The binder covers a surface of a polyketide cyclase made up of an exposed β-strand, the loops around it and part of a neighbouring helical region. The strand offers backbone hydrogen bonds, with a mixture of nonpolar and charged side chains close by.

Target sequence: MTTYSQPAIIWPEKYTPGETDNYASNEVIIKDLSVLDVWEYLIDTKAWPTYYNNAENIVVGDGSQTKLAANATFVFDTFGFHVSSKVEEFELSNDGNLARLAWSGTFGEGDEFSDVYHAWLIENLPNNRVRILTEESQIGKLPQQLAQTLPNPMINGHQAWLVGLANSAKNKTSY

Starting design, a 78-residue minibinder: MKVKLLEIRLREFPKTGARLFGVQYEDEDTGDEYVLNKFVKEGEEEVFLSIDEFLEEFIDEIEEYLAKNGLYLRVEEN

Here is the predicted structure of the unmutated complex.
């Protein structure tokens, strides 16, 4: 049995995979791309709608700038939901070989209230490749219904996000 | 698209008994790699994978690996 030894998402206890209502993990490894190349297109939310059509109306803090930062709040629309988010992890290693971004988010009200944690890990690999990992764990009645859907729509959405991010970084797409 | 199977992976979550099963493959045209993941909670006996036509070449290997880990492959047909 092969065990997983790469760096992994750091989960707050509340969002531990297996104890929540929905969880997805998406991962790609892209040749001729680096952490720093990808990081630029991930942390600047102005770029998101140019490569991922399920993220729109993004406002960071008071709206005076578009880049995420440690402890920043932001709101955005995705799949018809209005998500209120706070950046919980925002790290770029000193050598530029590892980066982490994670946010908590909420949407809906009452019985439809949902609480999510969405995390990213970007890692340089040997042979000029980059690993891009994104995982999300969700709590709520709607997340529970999504987990019962085959295929899980969060998996498909996040795959499109990863591919769009990687392609934009690779092509140096204007935003 | 021409692809190559690289690795079949298992990540365990001991606290909850959940498992994350992954199929890592390479797009031979670009050299980029993808991981198709399936999360299985403790007590679930079925693993559902999205299988491209090329993965059918490796179906026996995938099924053998799953069986050794107490899992079953179910392919969604298009």
């Amino acid at each position: 049995m092969t065990t997983y030894s790469q760096p992994a998402i750091i989960w707050p206890e509340k969002y531990t995979p297996g104890e929540t209502d929905n969880y997805a993990s998406n991962e790609v490894i892209i040749k001729d791309l680096s952490v720093l190349d990808v990081w630029e297109y991930l942390i600047d939310t102005k770029a998101w709608p140019t490569y991922y059509n399920n993220a729109e109306n993004i406002v960071v803090g008071d709206g005076s700038q578009t880049k995420l930062a440690a402890n920043a709040t932001f709101v955005f629309d995705t799949f018809g939901f209005h998500v209120s988010s706070k950046v919980e992890e925002f790290e770029l290693s000193n050598d530029g070989n590892l980066a982490r971004l994670a946010w908590s988010g909420t949407f809906g009200e009452g019985d439809e209230f949902s609480d999510v944690y969405h995390a990213w890990l970007i890692e340089n690999l040997p042979n000029n490749r980059v690993r891009i990992l994104t995982e999300e764990s969700q709590i709520g009645k709607l997340p529970q219904q999504l987990a019962q859907t085959l295929p899980n729509p969060m998996i498909n959405g996040h795959q499109a996000w990863l591919v769009g991010l990687a392609n934009s970084a690779k092509n140096k797409t204007s935003y | 698209m021409k692809v190559k199977l690289l690795e079949i992976r298992l990540r365990e979550f001991p606290k909850t008994g959940a498992r994350l099963f992954g199929v890592q493959y390479e797009d031979e045209d670009t050299g980029d790699e993808y991981v198709l993941n399936k999360f299985v909670k403790e007590g679930e006996e079925e693993v559902f994978l999205s299988i491209d036509e090329f993965l059918e070449e490796f179906i026996d290997e995938i099924e053998e690996y799953l069986a050794k880990n107490g899992l079953y492959l179910r392919v969604e047909e298009n």

All structures here are models, and each gain, loss or tie in binding is computed, not measured.

In the starting design, the binder's third strand, including residues 32 to 39, runs along the target from K31 back to Y23. A binder loop containing residues 13 to 18 meets the target loop around P17, and two arginines on the binder's first strand reach target glutamates. Each mutant carries one substitution in the binder and is compared with the incumbent, the best design so far.

## Mutant 1: V35->T

Binder V35, in the third strand, pairs its backbone with that of target E27 and rests against the same residue. What happens with threonine, similar in shape but polar?

Result: Predicted affinity falls. T35 keeps the backbone hydrogen bond but loses the packing, and binder K15 parts from target E13. Exchanging a methyl for a hydroxyl probably makes a poorer partner for the nonpolar stem of E27.

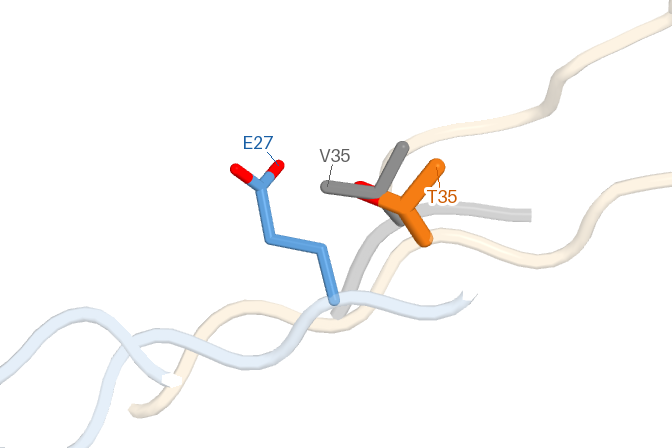
V35->T beside target E27, with the old side chain in gray, the new one in orange and the target in blue. The close-ups each come from a single predicted structure, whose polar contacts are dashed; a bond that most other predictions lack is treated as absent in the text.

## Mutant 2: D32->E

Binder D32, in the same strand, lies against target I30, hydrogen-bonds to the backbone of K31 and forms a salt bridge with K170. Does one extra methylene matter?

Result: Predicted affinity falls sharply. E32 still reaches target I30 and K170, but the bond to K31 is gone. Since the charge is unchanged, the likely issue is where the longer side chain puts its carboxylate.

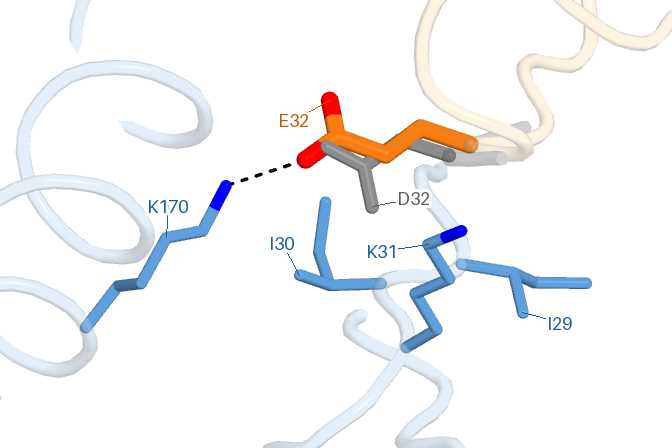
D32->E with target I29, I30, K31 and K170.

## Mutant 3: V35->F

How does the design respond when binder V35, which pairs with and leans on target E27, becomes a much larger phenylalanine?

Result: The substitution is predicted to be harmless, but brings no clear gain and is not kept. F35 preserves both contacts with E27. Elsewhere, binder K41 gains contact with target G18, while some binder contacts with target Q6 and S25 lapse. Taken with V35->T, this suggests that nonpolar character counts for more than size here.

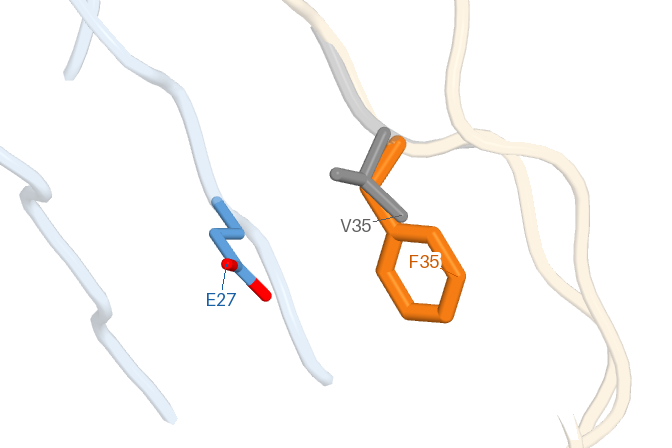
V35->F beside target E27.

## Mutant 4: R11->K

Binder R11, on the first strand, forms a salt bridge with target E135. What follows when lysine carries the positive charge instead?

Result: There is a large fall in predicted affinity. K11 merely grazes target A8, and the E135 bridge disappears, as does the one between binder K15 and target E13. Lysine may lack the reach and hydrogen-bonding geometry of arginine's guanidinium group.

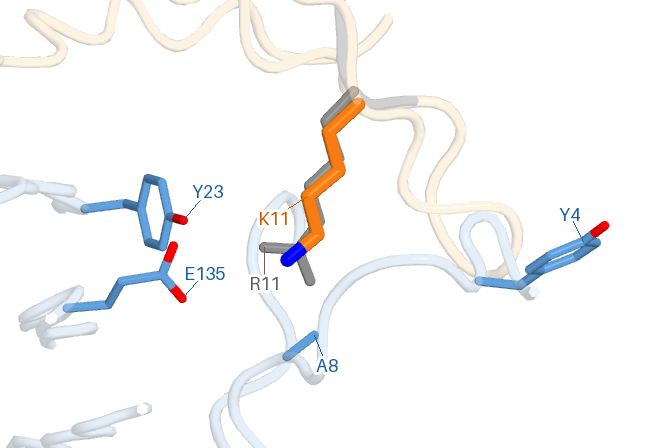
R11->K with target Y4, A8, Y23 and E135.

## Mutant 5: D32->F

Binder D32 touches target I30 and makes polar links to K31 and K170. How does an aromatic ring fare in its place?

Result: It is predicted to be harmful. F32 settles against target V28, I30, A166 and N167, and binder Y34 picks up target V163. However, both polar links vanish, along with the bridge from binder E33 to target R129. The added packing seems to compensate only in part, and both replacements for D32 give up the K31 hydrogen bond.

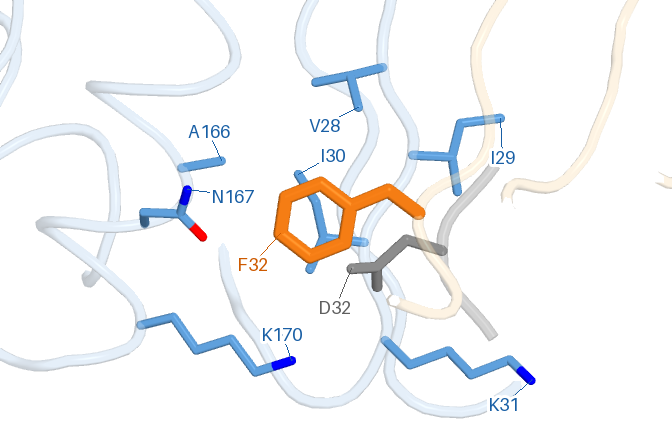
D32->F among target V28, I29, I30, K31, A166, N167 and K170.

## Mutant 6: K15->R

Binder K15 reaches from its loop to form a salt bridge with target E13. What does arginine do here?

Result: Predicted affinity falls. R15 pairs with target E19 instead, and binder R9 loses its hydrogen bond to target Q6. Switching partners may seat the loop less favorably.

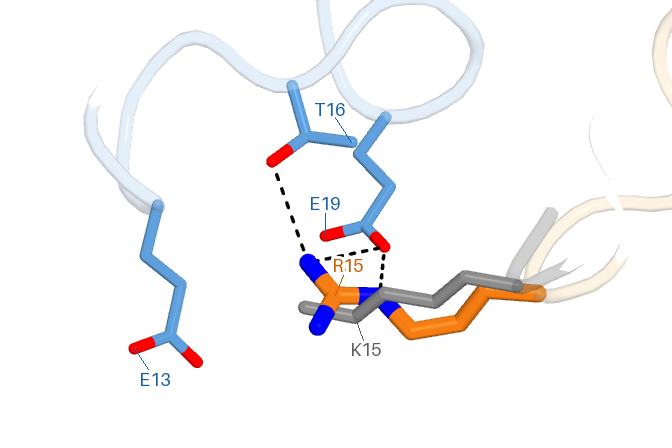
K15->R with target E13, T16 and E19.

## Mutant 7: E33->T

Binder E33 packs against target I29, pairs with its backbone and forms a salt bridge with target R129. What is the effect of threonine, a residue common in strands?

Result: The substitution is predicted to be very harmful. T33 retains both I29 contacts but loses R129, and the binder's polar links to target Q6, E13 and P17 also break. The missing negative charge is a plausible cause, though the other losses cloud the picture.

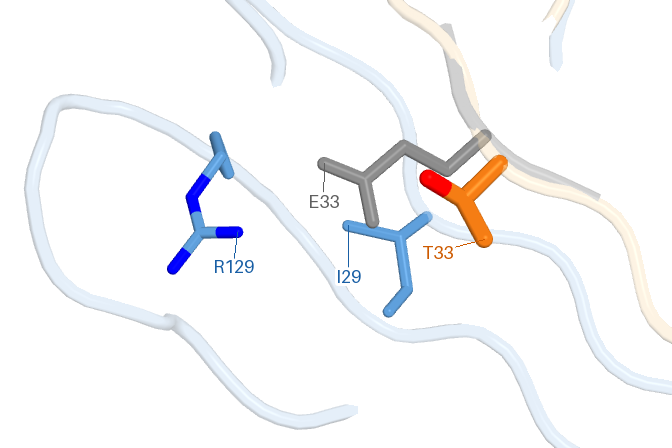
E33->T with target I29 and R129.

## Mutant 8: E33->L

Leucine is closer to glutamate in size and has no charge. How does it perform in place of binder E33, the partner of target I29 and R129?

Result: Predicted affinity again falls steeply. L33 holds on to I29, and only the R129 salt bridge is lost. That loss is common to both variants, which points to the charge pair as the main contribution of E33.

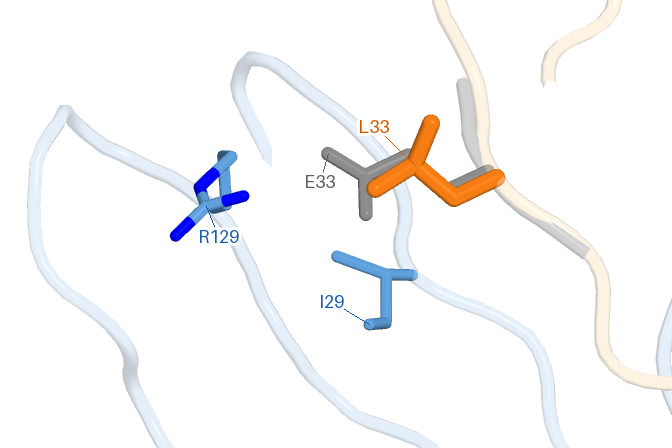
E33->L with target I29 and R129.

## Mutant 9: N37->R

Binder N37, in the third strand, sits against target S25 and hydrogen-bonds to both its backbone and its side chain. What does a long, positive residue change?

Result: Predicted affinity falls. R37 stays bonded to S25 and forms a salt bridge with target E27, but the binder shifts, and its R9 and R11 lose their bridges to target E27 and E135. The new arginine may simply compete with R9 for the same partner.

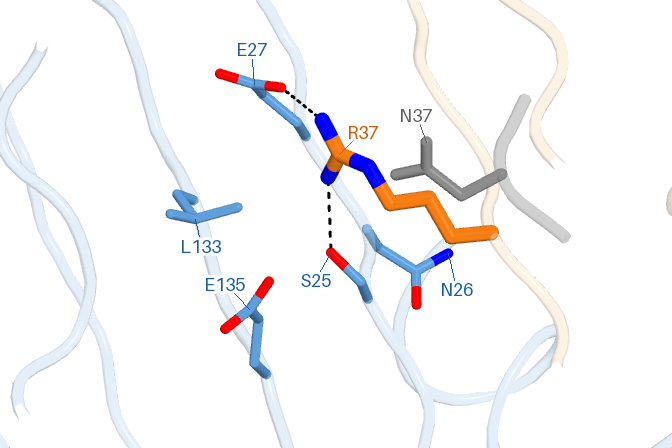
N37->R with target S25, N26, E27, L133 and E135.

## Mutant 10: A18->V

Binder A18, a loop residue, only brushes target G18. What comes of adding two methyl groups?

Result: A large drop in predicted affinity follows. V18 makes just glancing contact with target P17 and G18, while binder K15 and L20 lose target E13 and S25, respectively. The local contacts explain little; a branched side chain may distort the loop.

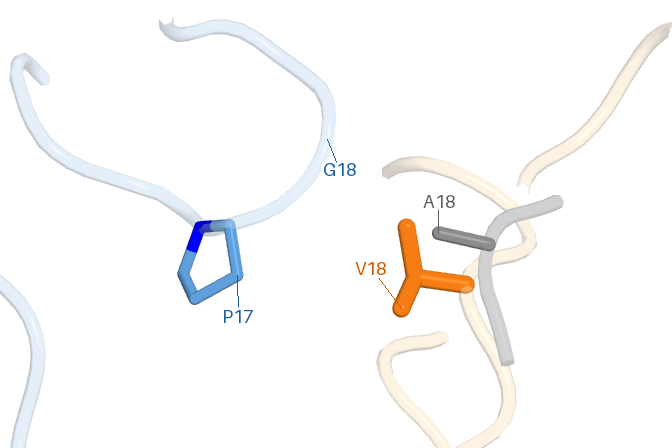
A18->V near target P17 and G18.

## Mutant 11: R11->F

What if binder R11, the salt-bridge partner of target E135, becomes an uncharged aromatic residue?

Result: The change is predicted to be harmful. F11 finds no lasting contact with the target. Neither charge alone nor bulk alone appears to stand in for arginine.

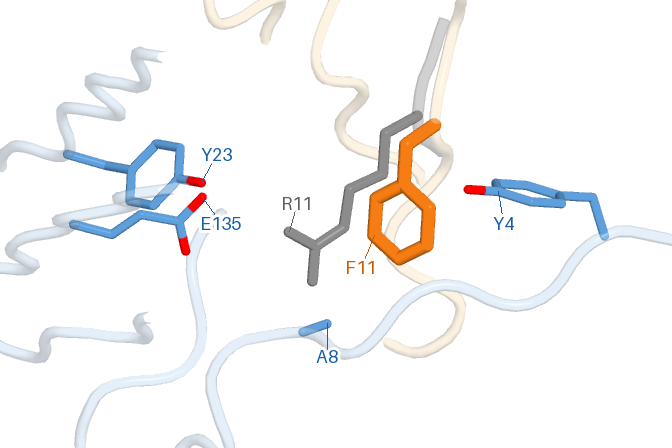
R11->F with target Y4, A8, Y23 and E135.

## Mutant 12: T16->L

Binder T16 hydrogen-bonds to the backbone of target P17 and lies against G18 and E19. How does leucine behave where these two loops meet?

Result: Predicted affinity falls a long way. The binder shifts, L16 barely reaches target G18 and T20, and contacts with target Q6, E13 and S25 are lost. Threonine's small size and hydroxyl probably help position the loop. The starting design is still the incumbent.

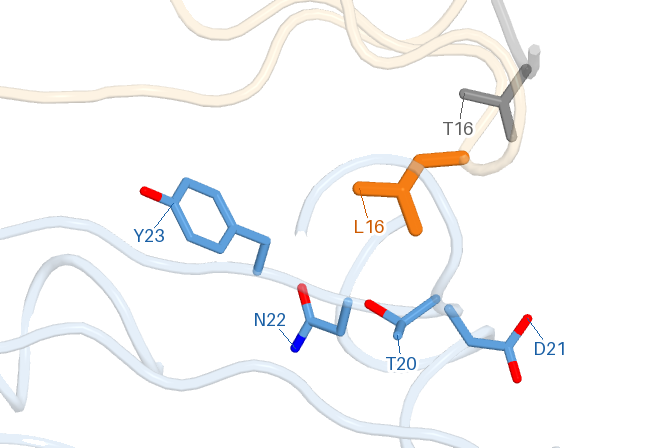
T16->L, with the old binder overlaid on the new pose, near target T20, D21, N22 and Y23.

## Mutant 13: F39->L

Binder F39, in the third strand, packs against target P17, G18 and Y23. What does a smaller hydrophobic side chain do?

Result: Predicted affinity rises, and this mutant becomes the incumbent. L39 touches only Y23, but binder L20 now joins it there, binder N37 hydrogen-bonds to target E27, and binder E76 meets target L150. Some contacts lapse, including the bridge from binder R11 to target E135, so that pair is not indispensable. Removing the ring may let the wider interface settle better.

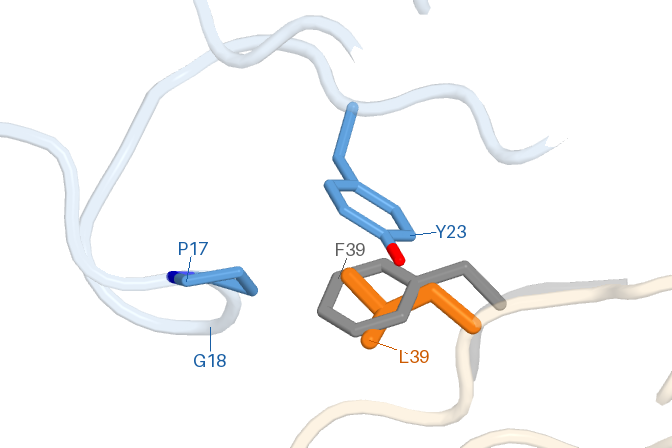
F39->L with target P17, G18 and Y23.

## Mutant 14: D52->Q

In the new incumbent, binder D52 sits in a loop with no stable target contact. Does removing its charge make a difference?

Result: Predicted affinity falls, so D52 stays. Q52 likewise has no steady partner. The binder regains contacts with target E135, G18 and P17, but its N37 and E76 lose target E27 and L150. This resembles a partial undoing of the F39->L rearrangement, although no direct contact explains it.

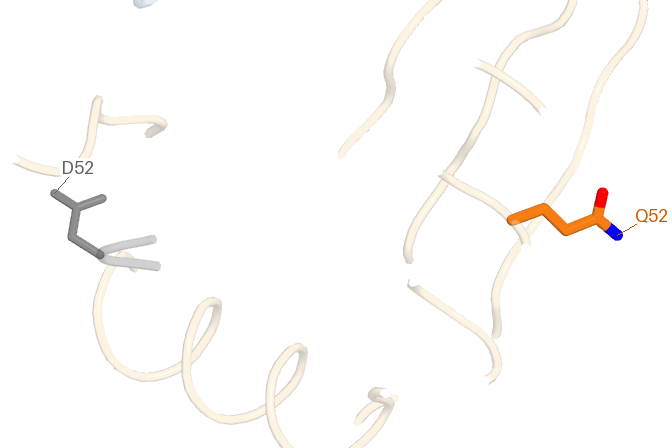
D52->Q, with the old binder overlaid on the new pose and no target residue near enough to draw.

## Mutant 15: L55->P

Binder L55 is another loop residue without a lasting target contact. What happens when proline restricts the backbone there?

Result: The substitution is predicted to be helpful and joins F39->L in the incumbent. P55 makes no steady contact either, but binder R11 no longer sits close to the like-charged target R131. A stiffer loop or reduced repulsion could account for the gain, though both explanations are tentative.

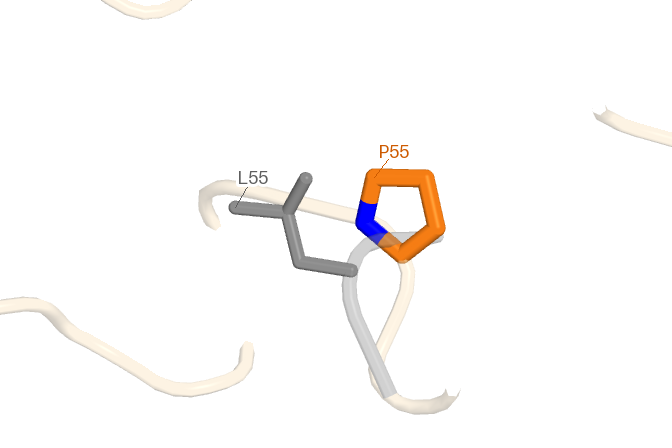
L55->P, with no target residue near enough to draw.

## Mutant 16: D52->Q alongside P55

Binder D52 still has no stable partner on the target. How does glutamine fare now that proline occupies position 55?

Result: Predicted affinity is essentially unchanged, and the incumbent stands. Q52 only skims target P151 and N156. The contrast with mutant 14 suggests that a substitution's effect can depend on its neighbours.

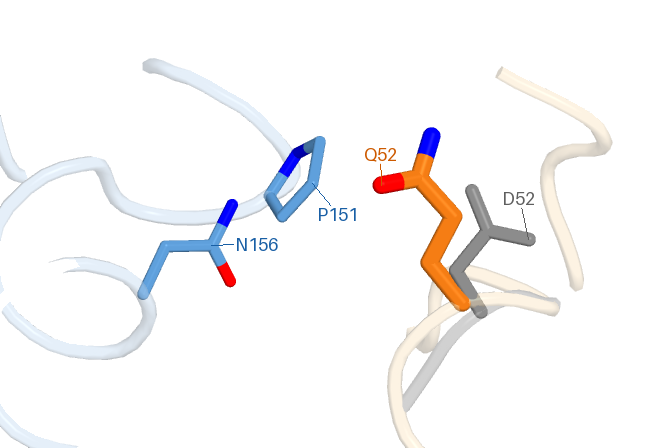
D52->Q near target P151 and N156.

## What the target wants from a binder

The best design is F39->L + L55->P, with a confidently modelled interface and predicted affinity far above that of the start.

Final sequence: MKVKLLEIRLREFPKTGARLFGVQYEDEDTGDEYVLNKLVKEGEEEVFLSIDEFPEEFIDEIEEYLAKNGLYLRVEEN

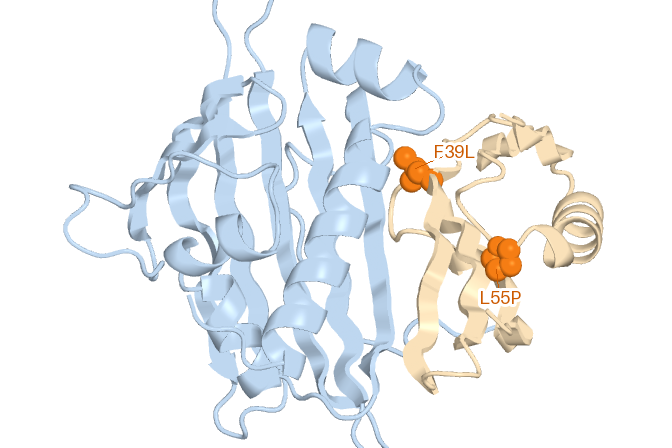
The final complex, with the target in pale blue, the binder in pale orange and the side chains from F39->L + L55->P as orange spheres.

The predictions favor a binder strand paired with the target's exposed strand. At one end they favor aspartate at binder position 32, for target K170 and the K31 backbone, and glutamate at 33, for target R129. Further along, they favor a nonpolar residue at 35 against target E27, asparagine at 37 for target S25 and E27, and leucine over phenylalanine at 39 against target Y23.

Around that strand, the models prefer the binder to keep arginine at 11, lysine at 15 and the small loop residues T16 and A18, and to carry proline at 55. In the final complex, binder R11 hydrogen-bonds to target Q6, while binder F48, S50 and E76 gather around target L150, a patch no substitution tests directly.

The predictions argue against removing the acidic side chains at binder positions 32 and 33, enlarging the small loop residues, or placing arginine at 37. They also caution against assuming that a swap is safe because it preserves charge: D32->E, R11->K and K15->R all lower predicted affinity.